# Antibody substitutions at a surface of Hyellaceae acyl carrier protein

The surface covered by the antibody consists of helical segments and adjoining loops of an acyl carrier protein from Hyellaceae, with acidic, small polar and hydrophobic residues side by side. The binder is an Fv of paired heavy-chain and light-chain variable domains. All structures and binding effects here come from computation rather than measurement.

Target sequence: MVSETVGNIVSNCLDIEPEHVTPTANLANDLGMDSLSWQELLITLEERFAIQISDEIAGTLVTVQELIERVVLIIQAKNKQSLQLQL

Starting Fv: VH: QVQLQESGPGLVKPSETLSVTCTVSGGSVSFLKVDWGWIRQPPGKGLEWIGSIDGFGKTNYNPSLKSRVTISVDTSKNQFSLKLSSVTAADTAVYYCARIEVTRDRTRRGVGIYYFDHWGQGTLVTVSS VL: DIQMTQSPSTLSASVGDSVTITCRASQSISSYLAWYQQKPGKAPKLLIYKASTLQSGVPSRFSGSGSGTEFTLTISSLQPDDFATYYCQQYYSTPYTFGQGTKLEIK

Structure prediction before any mutation:
């Protein structure tokens, strides 16, 4: 569910077909990410999942799978406080 | 706090390649929230944007210069560099490196906000025979 | 390319005066305009972005206004430190372009 949502957000931000957003896809080299699309993606993910993705963490991400795994970890870290994040 | 410092040869012969390097401290050249850019200023004249490189390695060049410009990053040294080929006296200028704040206006999808919030001190490069 | 034209080219004023510098774009740039201050031998310093937003640490006597094609930088109650050259810059589209500059001199 999180992985599908992240994949759809990536597809929409880059204006590419969802089937090209595979776990092993390189965000820059395979999907054509640039600075503008990266900022849009990060903002969209933060808003959708009510999370904060630090610039330090964002700078380590290379593949779609790495992005998904990091988003899942950030959500899980907030799960003890999930009621305050969900409304 | 981010600091930028240019270094280069000072003097370049006509038809050769001008090369300037910017060393970044207090931040990473690989920081994905910002771009890195080059601006030049001929003595006594105005400012001209040369180009930029982002944290993904994507370059964007001023069309007036793009056939002669290469901007690159060396992450191991935390540096980015400018090369300008086939120089003439018209390329004599102070060369500045700068950090570019990239902010998205969510009401104008696909339009970046690009202003230069931190500048190096500049280095004069003279093209002389 | 979007041409940026500043006026006046040179402006003489005294400490305590208020001055206005104008920047005109050859086409609409919405509010994507920055103002820089440059002193002799120094790099430009960002003063204002998005036409009217002061950069952190810039004195409130600096203000910017405008949208579309016409923009102004106003400096109220001039201080000795304000005598410099001022540049506008559009960042609406590449290539990013600067005005030719306005030199503010002490009278």
């Amino acid at each position: 569910m999180v992985s599908e949502t992240v994949g759809n957000i990536v597809s929409n931000c880059l204006d590419i077909e969802p089937e090209h957003v595979t776990p092993t896809a390189n965000l820059a080299n395979d999907l054509g990410m640039d600075s503008l699309s990266w900022q849009e993606l990060l903002i969209t993910l933060e808003e959708r999942f009510a999370i904060q993705i630090s610039d330090e963490i964002a700078g380590t991400l290379v593949t779609v799978q790495e992005l998904i795994e990091r988003v899942v970890l950030i959500i899980q870290a907030k799960n003890k406080q999930s009621l305050q994040l969900q409304l | 706090q981010v600091q930028l410092q240019e270094s280069g040869p000072g003097l370049v012969k006509p038809s050769e390649t001008l090369s300037v390097t910017c060393t970044v401290s207090g931040g990473s050249v690989s920081f994905l929230k910002v771009d890195w850019g080059w601006i030049r200023q001929p003595p006594g004249k105005g400012l001209e944007w040369i180009g930029s490189i982002d944290g993904f390695g994507k370059t964007n060049y001023n069309p007036s210069l793009k056939s002669r410009v290469t901007i690159s990053v060396d992450t191991s040294k935390n540096q980015f560099s400018l090369k300008l080929s086939s120089v003439t006296a018209a390329d004599t200028a102070v060369y500045y490196c700068a950090r570019i704040e990239v902010t998205r206006d969510r009401t104008r999808r696909g339009v970046g906000i690009y202003y230069f919030d931190h500048w190096g001190q500049g280095t004069l490069v003279t093209v002389s025979s | 390319d979007i041409q940026m034209t500043q006026s006046p080219s040179t402006l003489s004023a005294s400490v305590g005066d208020s001055v206005t510098i104008t920047c005109r774009a050859s086409q609409s740039i919405s509010s994507y305009l920055a103002w820089y201050q440059q002193k002799p031998g120094k790099a430009p310093k960002l003063l204002i972005y998005k036409a009217s937003t002061l950069q952190s640490g810039v004195p409130s006597r600096f203000s910017g206004s405008g949208s579309g094609t016409e923009f102004t930088l106003t400096i109220s109650s001039l201080q000795p430190d304000d005598f410099a050259t001022y540049y506008c810059q559009q960042y609406y589209s590449t290539p990013y372009t600067f005005g030719q500059g306005t030199k503010l001199e002490i009278k």

Residues are numbered sequentially along each chain, not by an antibody convention. Each candidate is built from and compared with the parent, the best design up to that point. The starting Fv cannot be placed on the target with confidence.

## The heavy-chain loops

The first candidate combines heavy-chain Phe31→Lys and Asp35→Glu in CDR-H1 with Lys58→Tyr in CDR-H2, and its predicted affinity is lower. Neither it nor the parent has a reliable pose, so contacts cannot explain the difference.

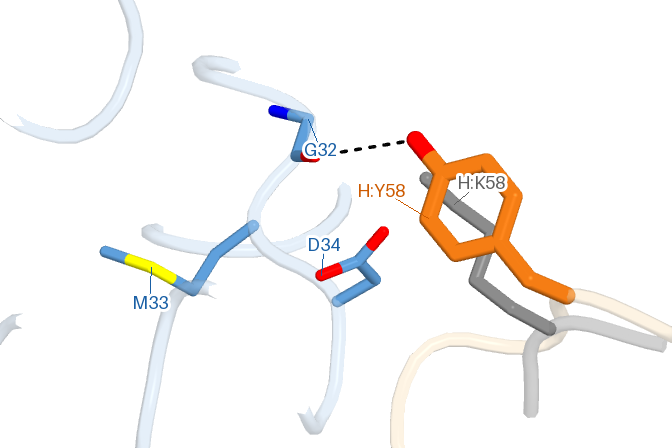
Heavy-chain Lys58→Tyr near target Gly32, Met33 and Asp34, with the old side chain in gray, the new one in orange and target residues in blue. The close-ups each come from a single predicted structure, whose polar contacts are dashed; a bond that most other predictions lack is treated as absent in the text.

Heavy-chain Lys58→Glu, with Tyr114→Phe in CDR-H3, has a negative predicted effect. The pair reverses a charge and removes a hydroxyl, and the binding mode remains uncertain.

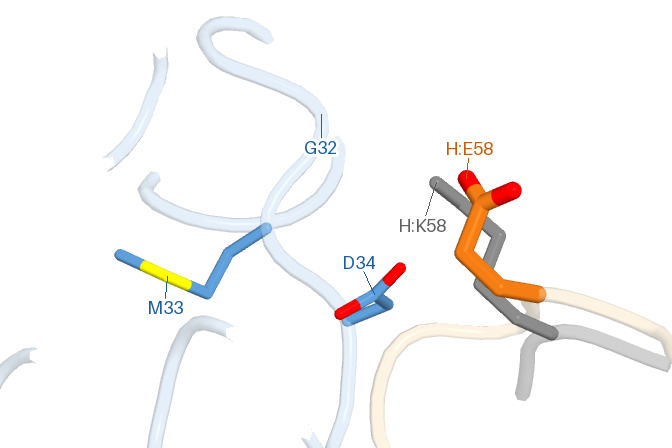
Heavy-chain Lys58→Glu near target Gly32, Met33 and Asp34.

With heavy-chain Phe56→Tyr and Lys58→Arg in CDR-H2 and Arg104→His in CDR-H3, the Fv is expected to be a weaker binder. Position 58 keeps its positive charge and position 104 largely loses its own, but no dependable geometry links either to the result.

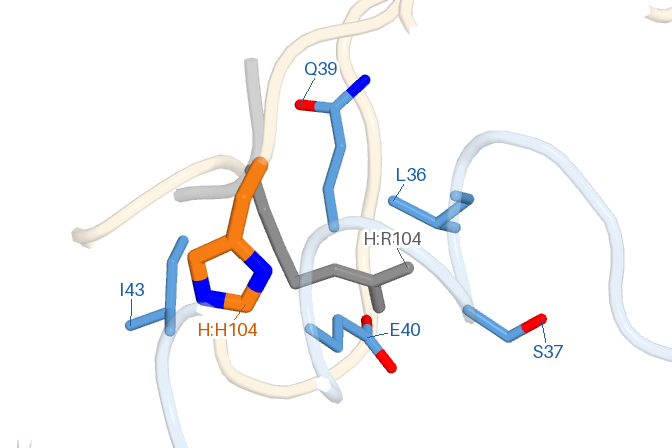
Heavy-chain Arg104→His near target Leu36, Gln39, Glu40 and Ile43.

Heavy-chain Asp35→Tyr, Asp54→Leu and Lys58→Tyr together lower predicted affinity. Trading these charged CDR-H1 and CDR-H2 residues for bulky neutral ones leaves the placement unresolved.

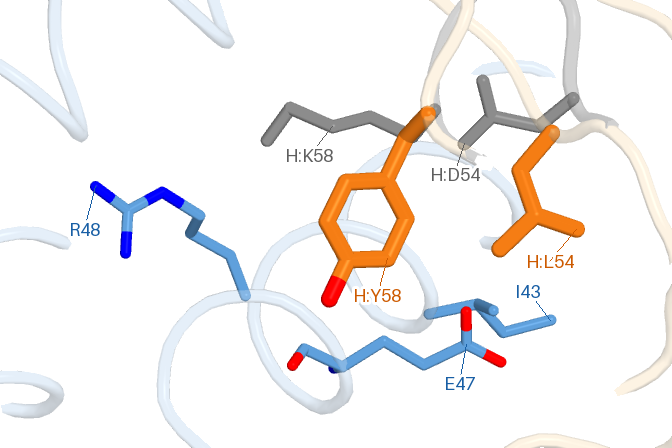
Heavy-chain Lys58→Tyr and Asp54→Leu with target Ile43, Glu47 and Arg48, the old binder laid onto the new pose.

A candidate pairing heavy-chain Asp54→Leu with Arg109→Asp in CDR-H3 is predicted to bind more weakly. An added carboxylate could be unwelcome on an acidic target, though there is no trustworthy pose to support this. The starting Fv remains the parent.

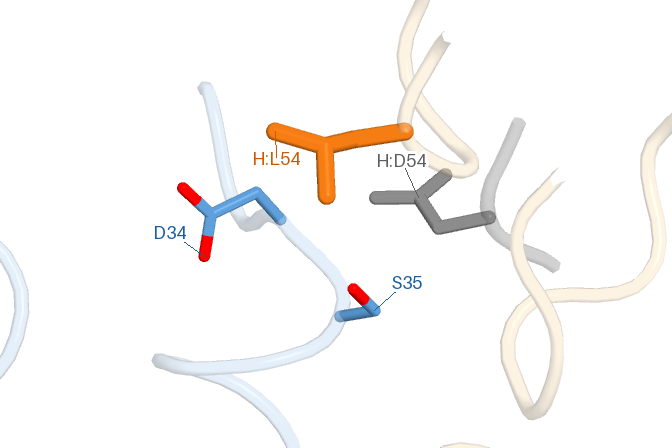
Heavy-chain Asp54→Leu near target Asp34 and Ser35.

## CDR-H1 and CDR-H3 against the helices

Heavy-chain Lys33→Leu in CDR-H1 and Val102→Ile in CDR-H3 give much higher predicted affinity. A well-defined pose emerges, with Leu33 resting against target Asp55, Ala58 and Gly59, and Ile102 against target Gln39. The small alanine and glycine plausibly leave a shallow surface better suited to leucine than to a charged amine, although the two substitutions cannot be separated. This candidate becomes the parent.

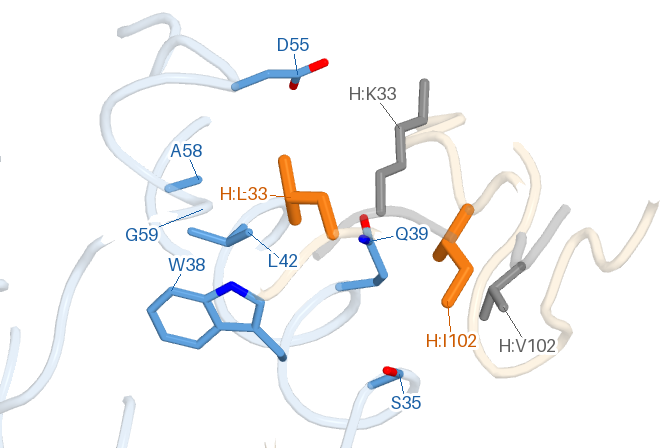
Heavy-chain Lys33→Leu and Val102→Ile with target Gln39, Asp55, Ala58 and Gly59.

On introducing heavy-chain Leu32→Phe and Arg109→Gly, the modelled interface deteriorates sharply. In the parent, Leu32 lies against target Trp38 and Gly59 and forms a backbone-to-backbone hydrogen bond with Gly59. Arg109 runs along target Glu40 and Ile43, forms salt bridges with Glu40 and Glu47, and hydrogen-bonds to Thr44. The candidate has no reliable pose, perhaps because both anchoring regions are disturbed at once.

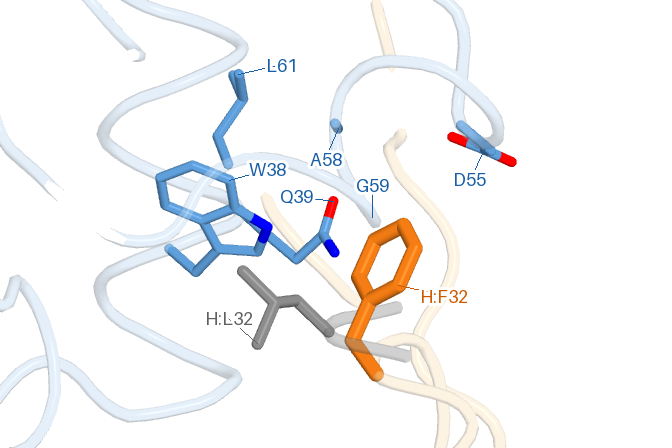
Heavy-chain Leu32→Phe near target Trp38, Ala58 and Gly59.

The predicted effect of heavy-chain Val111→Gln and Tyr114→Arg, both in CDR-H3, is positive. Position 111 only grazes target Leu36 before and after. At position 114, tyrosine packing against Leu36 gives way to an arginine hydrogen bond with target Ser35. That bond, or extra positive charge near an acidic protein, may account for the gain. Both substitutions are carried forward.

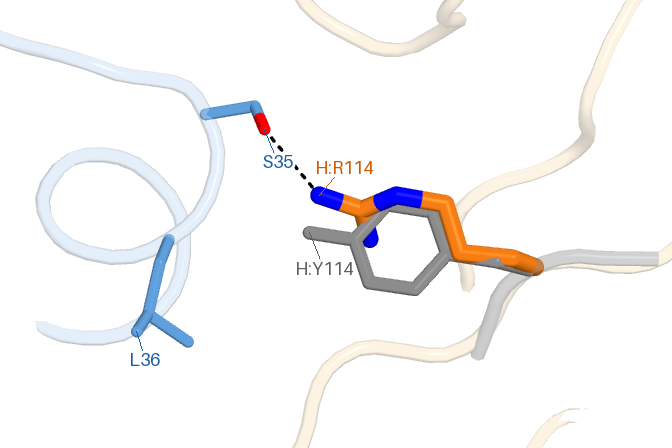
Heavy-chain Tyr114→Arg with target Ser35 and Leu36.

Heavy-chain Asp105→Tyr with Arg114→Leu yields a candidate expected to be a much weaker binder. Position 105 stays at the fringe of target Ile43, while Leu114 cannot supply the hydrogen bond to target Ser35 and makes no lasting contact. Elsewhere in CDR-H3, Arg106 loses its salt bridge with target Glu46, and Arg109 loses its bridge with Glu40 and its packing against Ile43. The disturbance appears to spread along the loop.

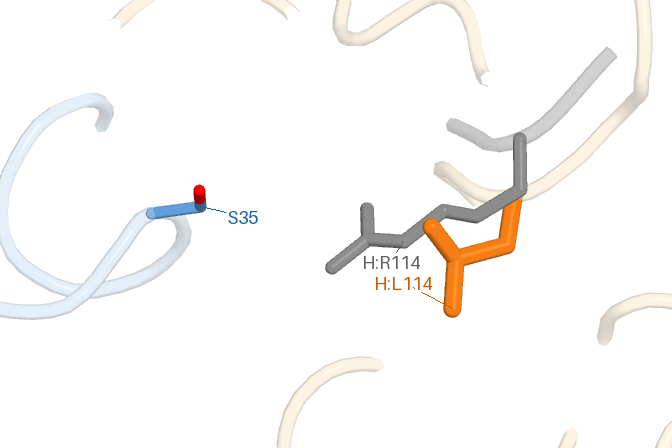
Heavy-chain Arg114→Leu near target Ser35.

Predicted affinity is far lower with heavy-chain Leu32→Phe and Glu101→Pro. Position 101, in CDR-H3, has no persistent target contact in either form. Phe32 still meets target Trp38 and Gly59 and reaches Ala58, but the backbone hydrogen bond is gone. Heavy-chain Phe31 loses contact with Gly59, and Leu33 with Ala58 and Gly59. Heavy-chain Asp54 also approaches the like-charged target Asp34, and a new salt bridge from heavy-chain Arg106 to target Glu47 does not compensate. The larger ring may displace CDR-H1, though proline could also reshape CDR-H3.

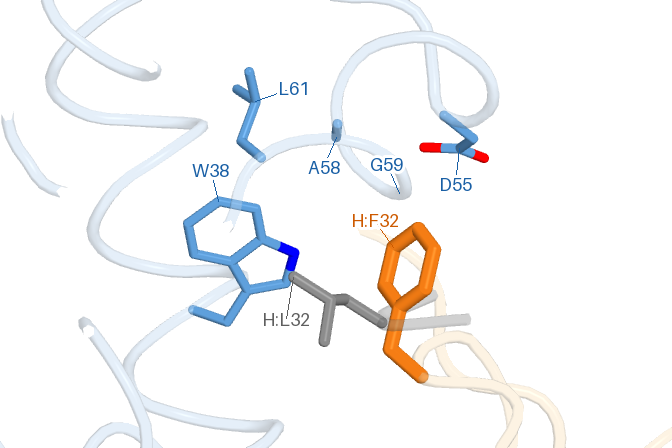
Heavy-chain Leu32→Phe with target Trp38, Ala58 and Gly59.

## CDR-L3 and the rim of the interface

Light-chain Tyr91→Asp, alone in CDR-L3, is predicted to make the Fv bind more tightly. Neither side chain holds a contact with the target. Heavy-chain Glu101 moves near the like-charged target Asp55, and the heavy-chain Gly110 backbone loses a hydrogen bond to target Glu40. These changes do not explain the gain, which may be indirect. The substitution joins the parent.

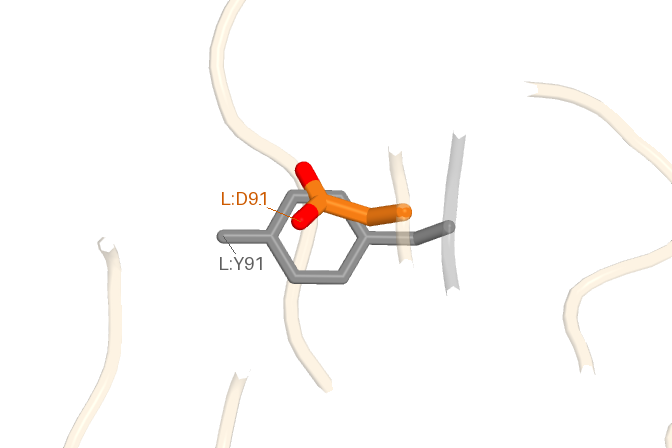
Light-chain Tyr91→Asp, with no target residue close enough to be drawn.

Heavy-chain Ser30→Gly leaves predicted affinity essentially unchanged. Both residues merely brush target Gly59, suggesting that this CDR-H1 hydroxyl contributes little. The parent keeps serine.

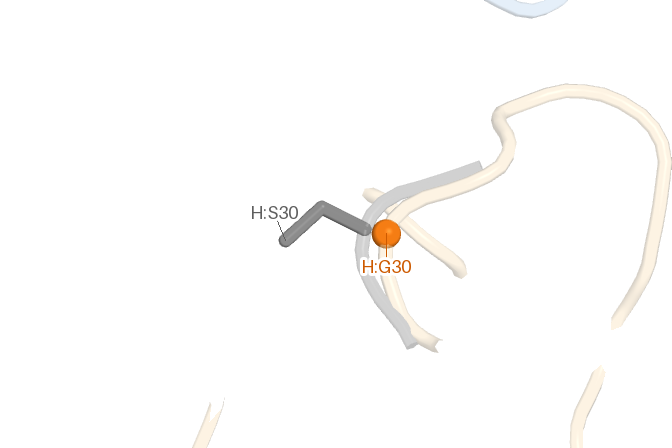
Heavy-chain Ser30→Gly, with no target residue near enough to show.

## CDR-H1 and CDR-H2 around target Trp38 and Gly59

With heavy-chain Val29→Ile, Phe31→Tyr and Gly55→Ala, the modelled interface improves. Tyr31 preserves the ring's packing against target Gly59 and Thr60 and adds a hydrogen bond to the backbone of target Asp55. Position 29 remains out of steady contact, and heavy-chain position 55 still only skims target Ala28. The tyrosine hydroxyl is a plausible contributor, but it is not tested alone. All three substitutions pass into the parent.

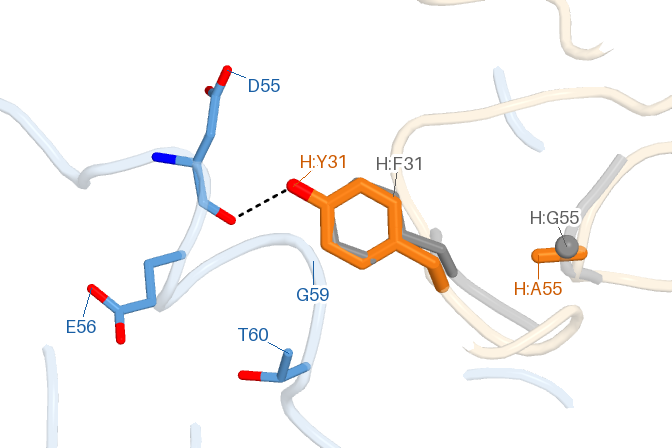
Heavy-chain Phe31→Tyr and Gly55→Ala with target Asp55, Glu56, Gly59 and Thr60.

Heavy-chain Leu33→Glu, Asp35→Gly and Arg109→Leu have a negative predicted effect. Glu33 keeps the leucine's packing and adds hydrogen bonds to target Trp38 and Gln39, but brings a carboxylate close to target Asp55. Gly35 gives up a marginal contact with target Ser35, and Leu109 retains none of the arginine's interactions. Heavy-chain Leu32 gains contact with target Leu27, and Arg104 with target Gln39. Repulsion and lost salt bridges probably outweigh these additions.

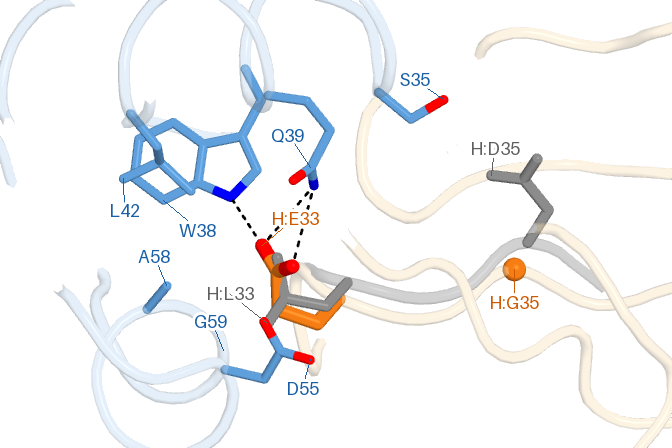
Heavy-chain Leu33→Glu and Asp35→Gly with target Ser35, Trp38, Gln39 and Asp55.

The candidate carrying heavy-chain Tyr31→His and Phe56→Trp is predicted to bind far more weakly. His31 touches target Gly59 but loses Thr60 and the hydrogen bond to the Asp55 backbone. Phe56 sits among target Leu27, Ala28, Met33, Asp34, Ser35 and Trp38, and tryptophan keeps most of this packing while exchanging the Leu27 contact for a hydrogen bond to its backbone. Heavy-chain Asp54 loses a hydrogen bond to target Ser35, and Arg104 shifts from target Ile43 to Gln39. New contacts from heavy-chain Leu32 and Gly112 do not compensate. Histidine may be too short, tryptophan too large, or both.

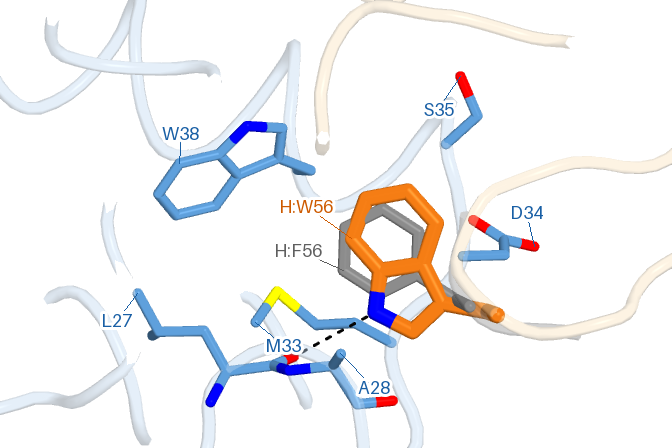
Heavy-chain Phe56→Trp with target Leu27, Ala28, Met33, Asp34, Ser35 and Trp38.

Heavy-chain Tyr31→Phe, Leu32→Phe and Arg109→Gly greatly reduce predicted affinity. The hydroxyl that bonds to the target Asp55 backbone is removed, as is the charge that pairs with target Glu40 and Glu47, and the complex can no longer be modelled with confidence. Phe31 is compatible with a defined pose in earlier parents, so suspicion falls mainly on the other two substitutions.

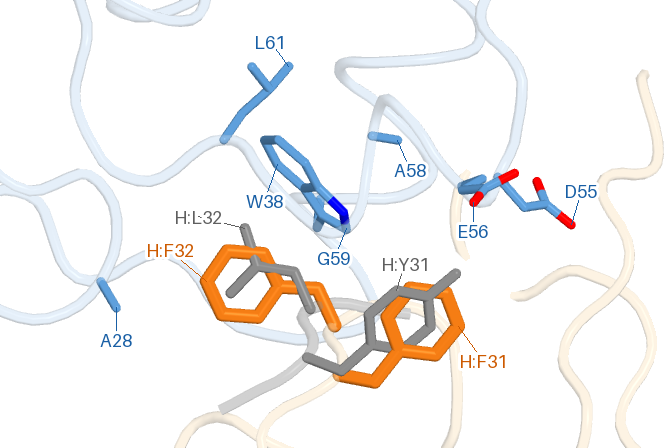
Heavy-chain Leu32→Phe and Tyr31→Phe near target Trp38, Asp55, Ala58 and Gly59.

With heavy-chain Leu32→Ile, Leu33→Lys and Arg114→Leu, the modelled interface deteriorates markedly. The pose shifts, and Ile32 contacts target Trp38, Ala58 and Gly59 without the backbone hydrogen bond. Lys33 retains only target Asp55, and Leu114 loses the bond to target Ser35. Heavy-chain Tyr31 leaves target Gly59, Thr60 and the Asp55 backbone for the Asp55 side chain, while heavy-chain Arg104 gains contact with target Glu40. CDR-H1 seems to slide from its seat, but no single substitution can be blamed.

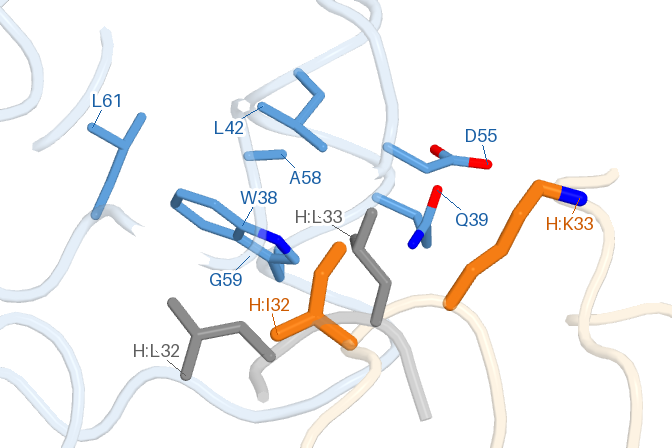
Heavy-chain Leu32→Ile and Leu33→Lys with target Trp38, Asp55, Ala58 and Gly59.

## The complex as a whole

The best design carries heavy-chain Val29→Ile, Phe31→Tyr, Lys33→Leu, Gly55→Ala, Val102→Ile, Val111→Gln and Tyr114→Arg, plus light-chain Tyr91→Asp. It has a confidently modelled interface and is expected to be a much stronger binder than the starting Fv.

Final Fv: VH: QVQLQESGPGLVKPSETLSVTCTVSGGSISYLLVDWGWIRQPPGKGLEWIGSIDAFGKTNYNPSLKSRVTISVDTSKNQFSLKLSSVTAADTAVYYCARIEITRDRTRRGQGIRYFDHWGQGTLVTVSS VL: DIQMTQSPSTLSASVGDSVTITCRASQSISSYLAWYQQKPGKAPKLLIYKASTLQSGVPSRFSGSGSGTEFTLTISSLQPDDFATYYCQQDYSTPYTFGQGTKLEIK

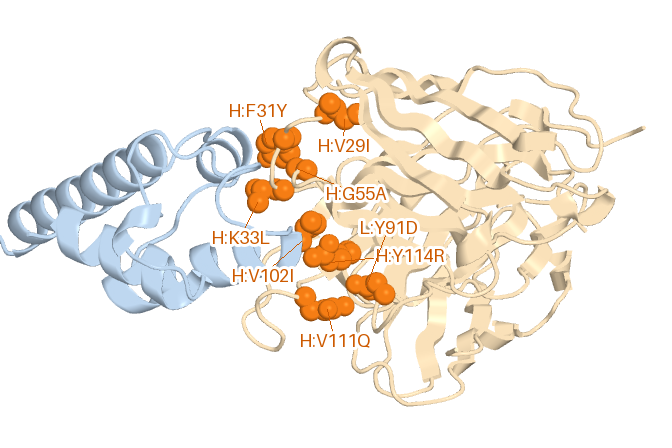
The whole final complex, with the target in pale blue, the binder in pale orange and side chains that differ from the start as orange spheres.

## What the predictions favor

The heavy chain carries the modelled interface. Around target Trp38, Ala58 and Gly59, the predictions favor leucines at heavy-chain 32 and 33, close enough for a backbone hydrogen bond from Leu32 to Gly59. Beside them, heavy-chain Tyr31 offers a ring for packing and a hydroxyl for the target Asp55 backbone. Heavy-chain Ile102 adds aliphatic contact with target Gln39.

In CDR-H2, the favored arrangement keeps Phe56 against the target loop residues and Trp38, Asp54 hydrogen-bonded to target Ser35, and Lys58 in a salt bridge with target Asp34. The acidic patches are best met by CDR-H3 arginines: Arg104 pairs with target Glu46 and Asp55, Arg106 with Glu46, and Arg109 with Glu40 and Glu47, each also lying against Ile43. Heavy-chain Arg114 adds a hydrogen bond to target Ser35. Light-chain Asp91 is favored without a direct contact.

The predictions disfavor candidates with phenylalanine or isoleucine at heavy-chain 32, a charge at 33, histidine at 31 with tryptophan at 56, or replacement of the arginines at 104, 109 or 114. These warnings come from combined substitutions, so each is an inference. Together they point to preserving the close fit of CDR-H1 and the charge pairing of CDR-H3, even where a substitution offers new contacts elsewhere.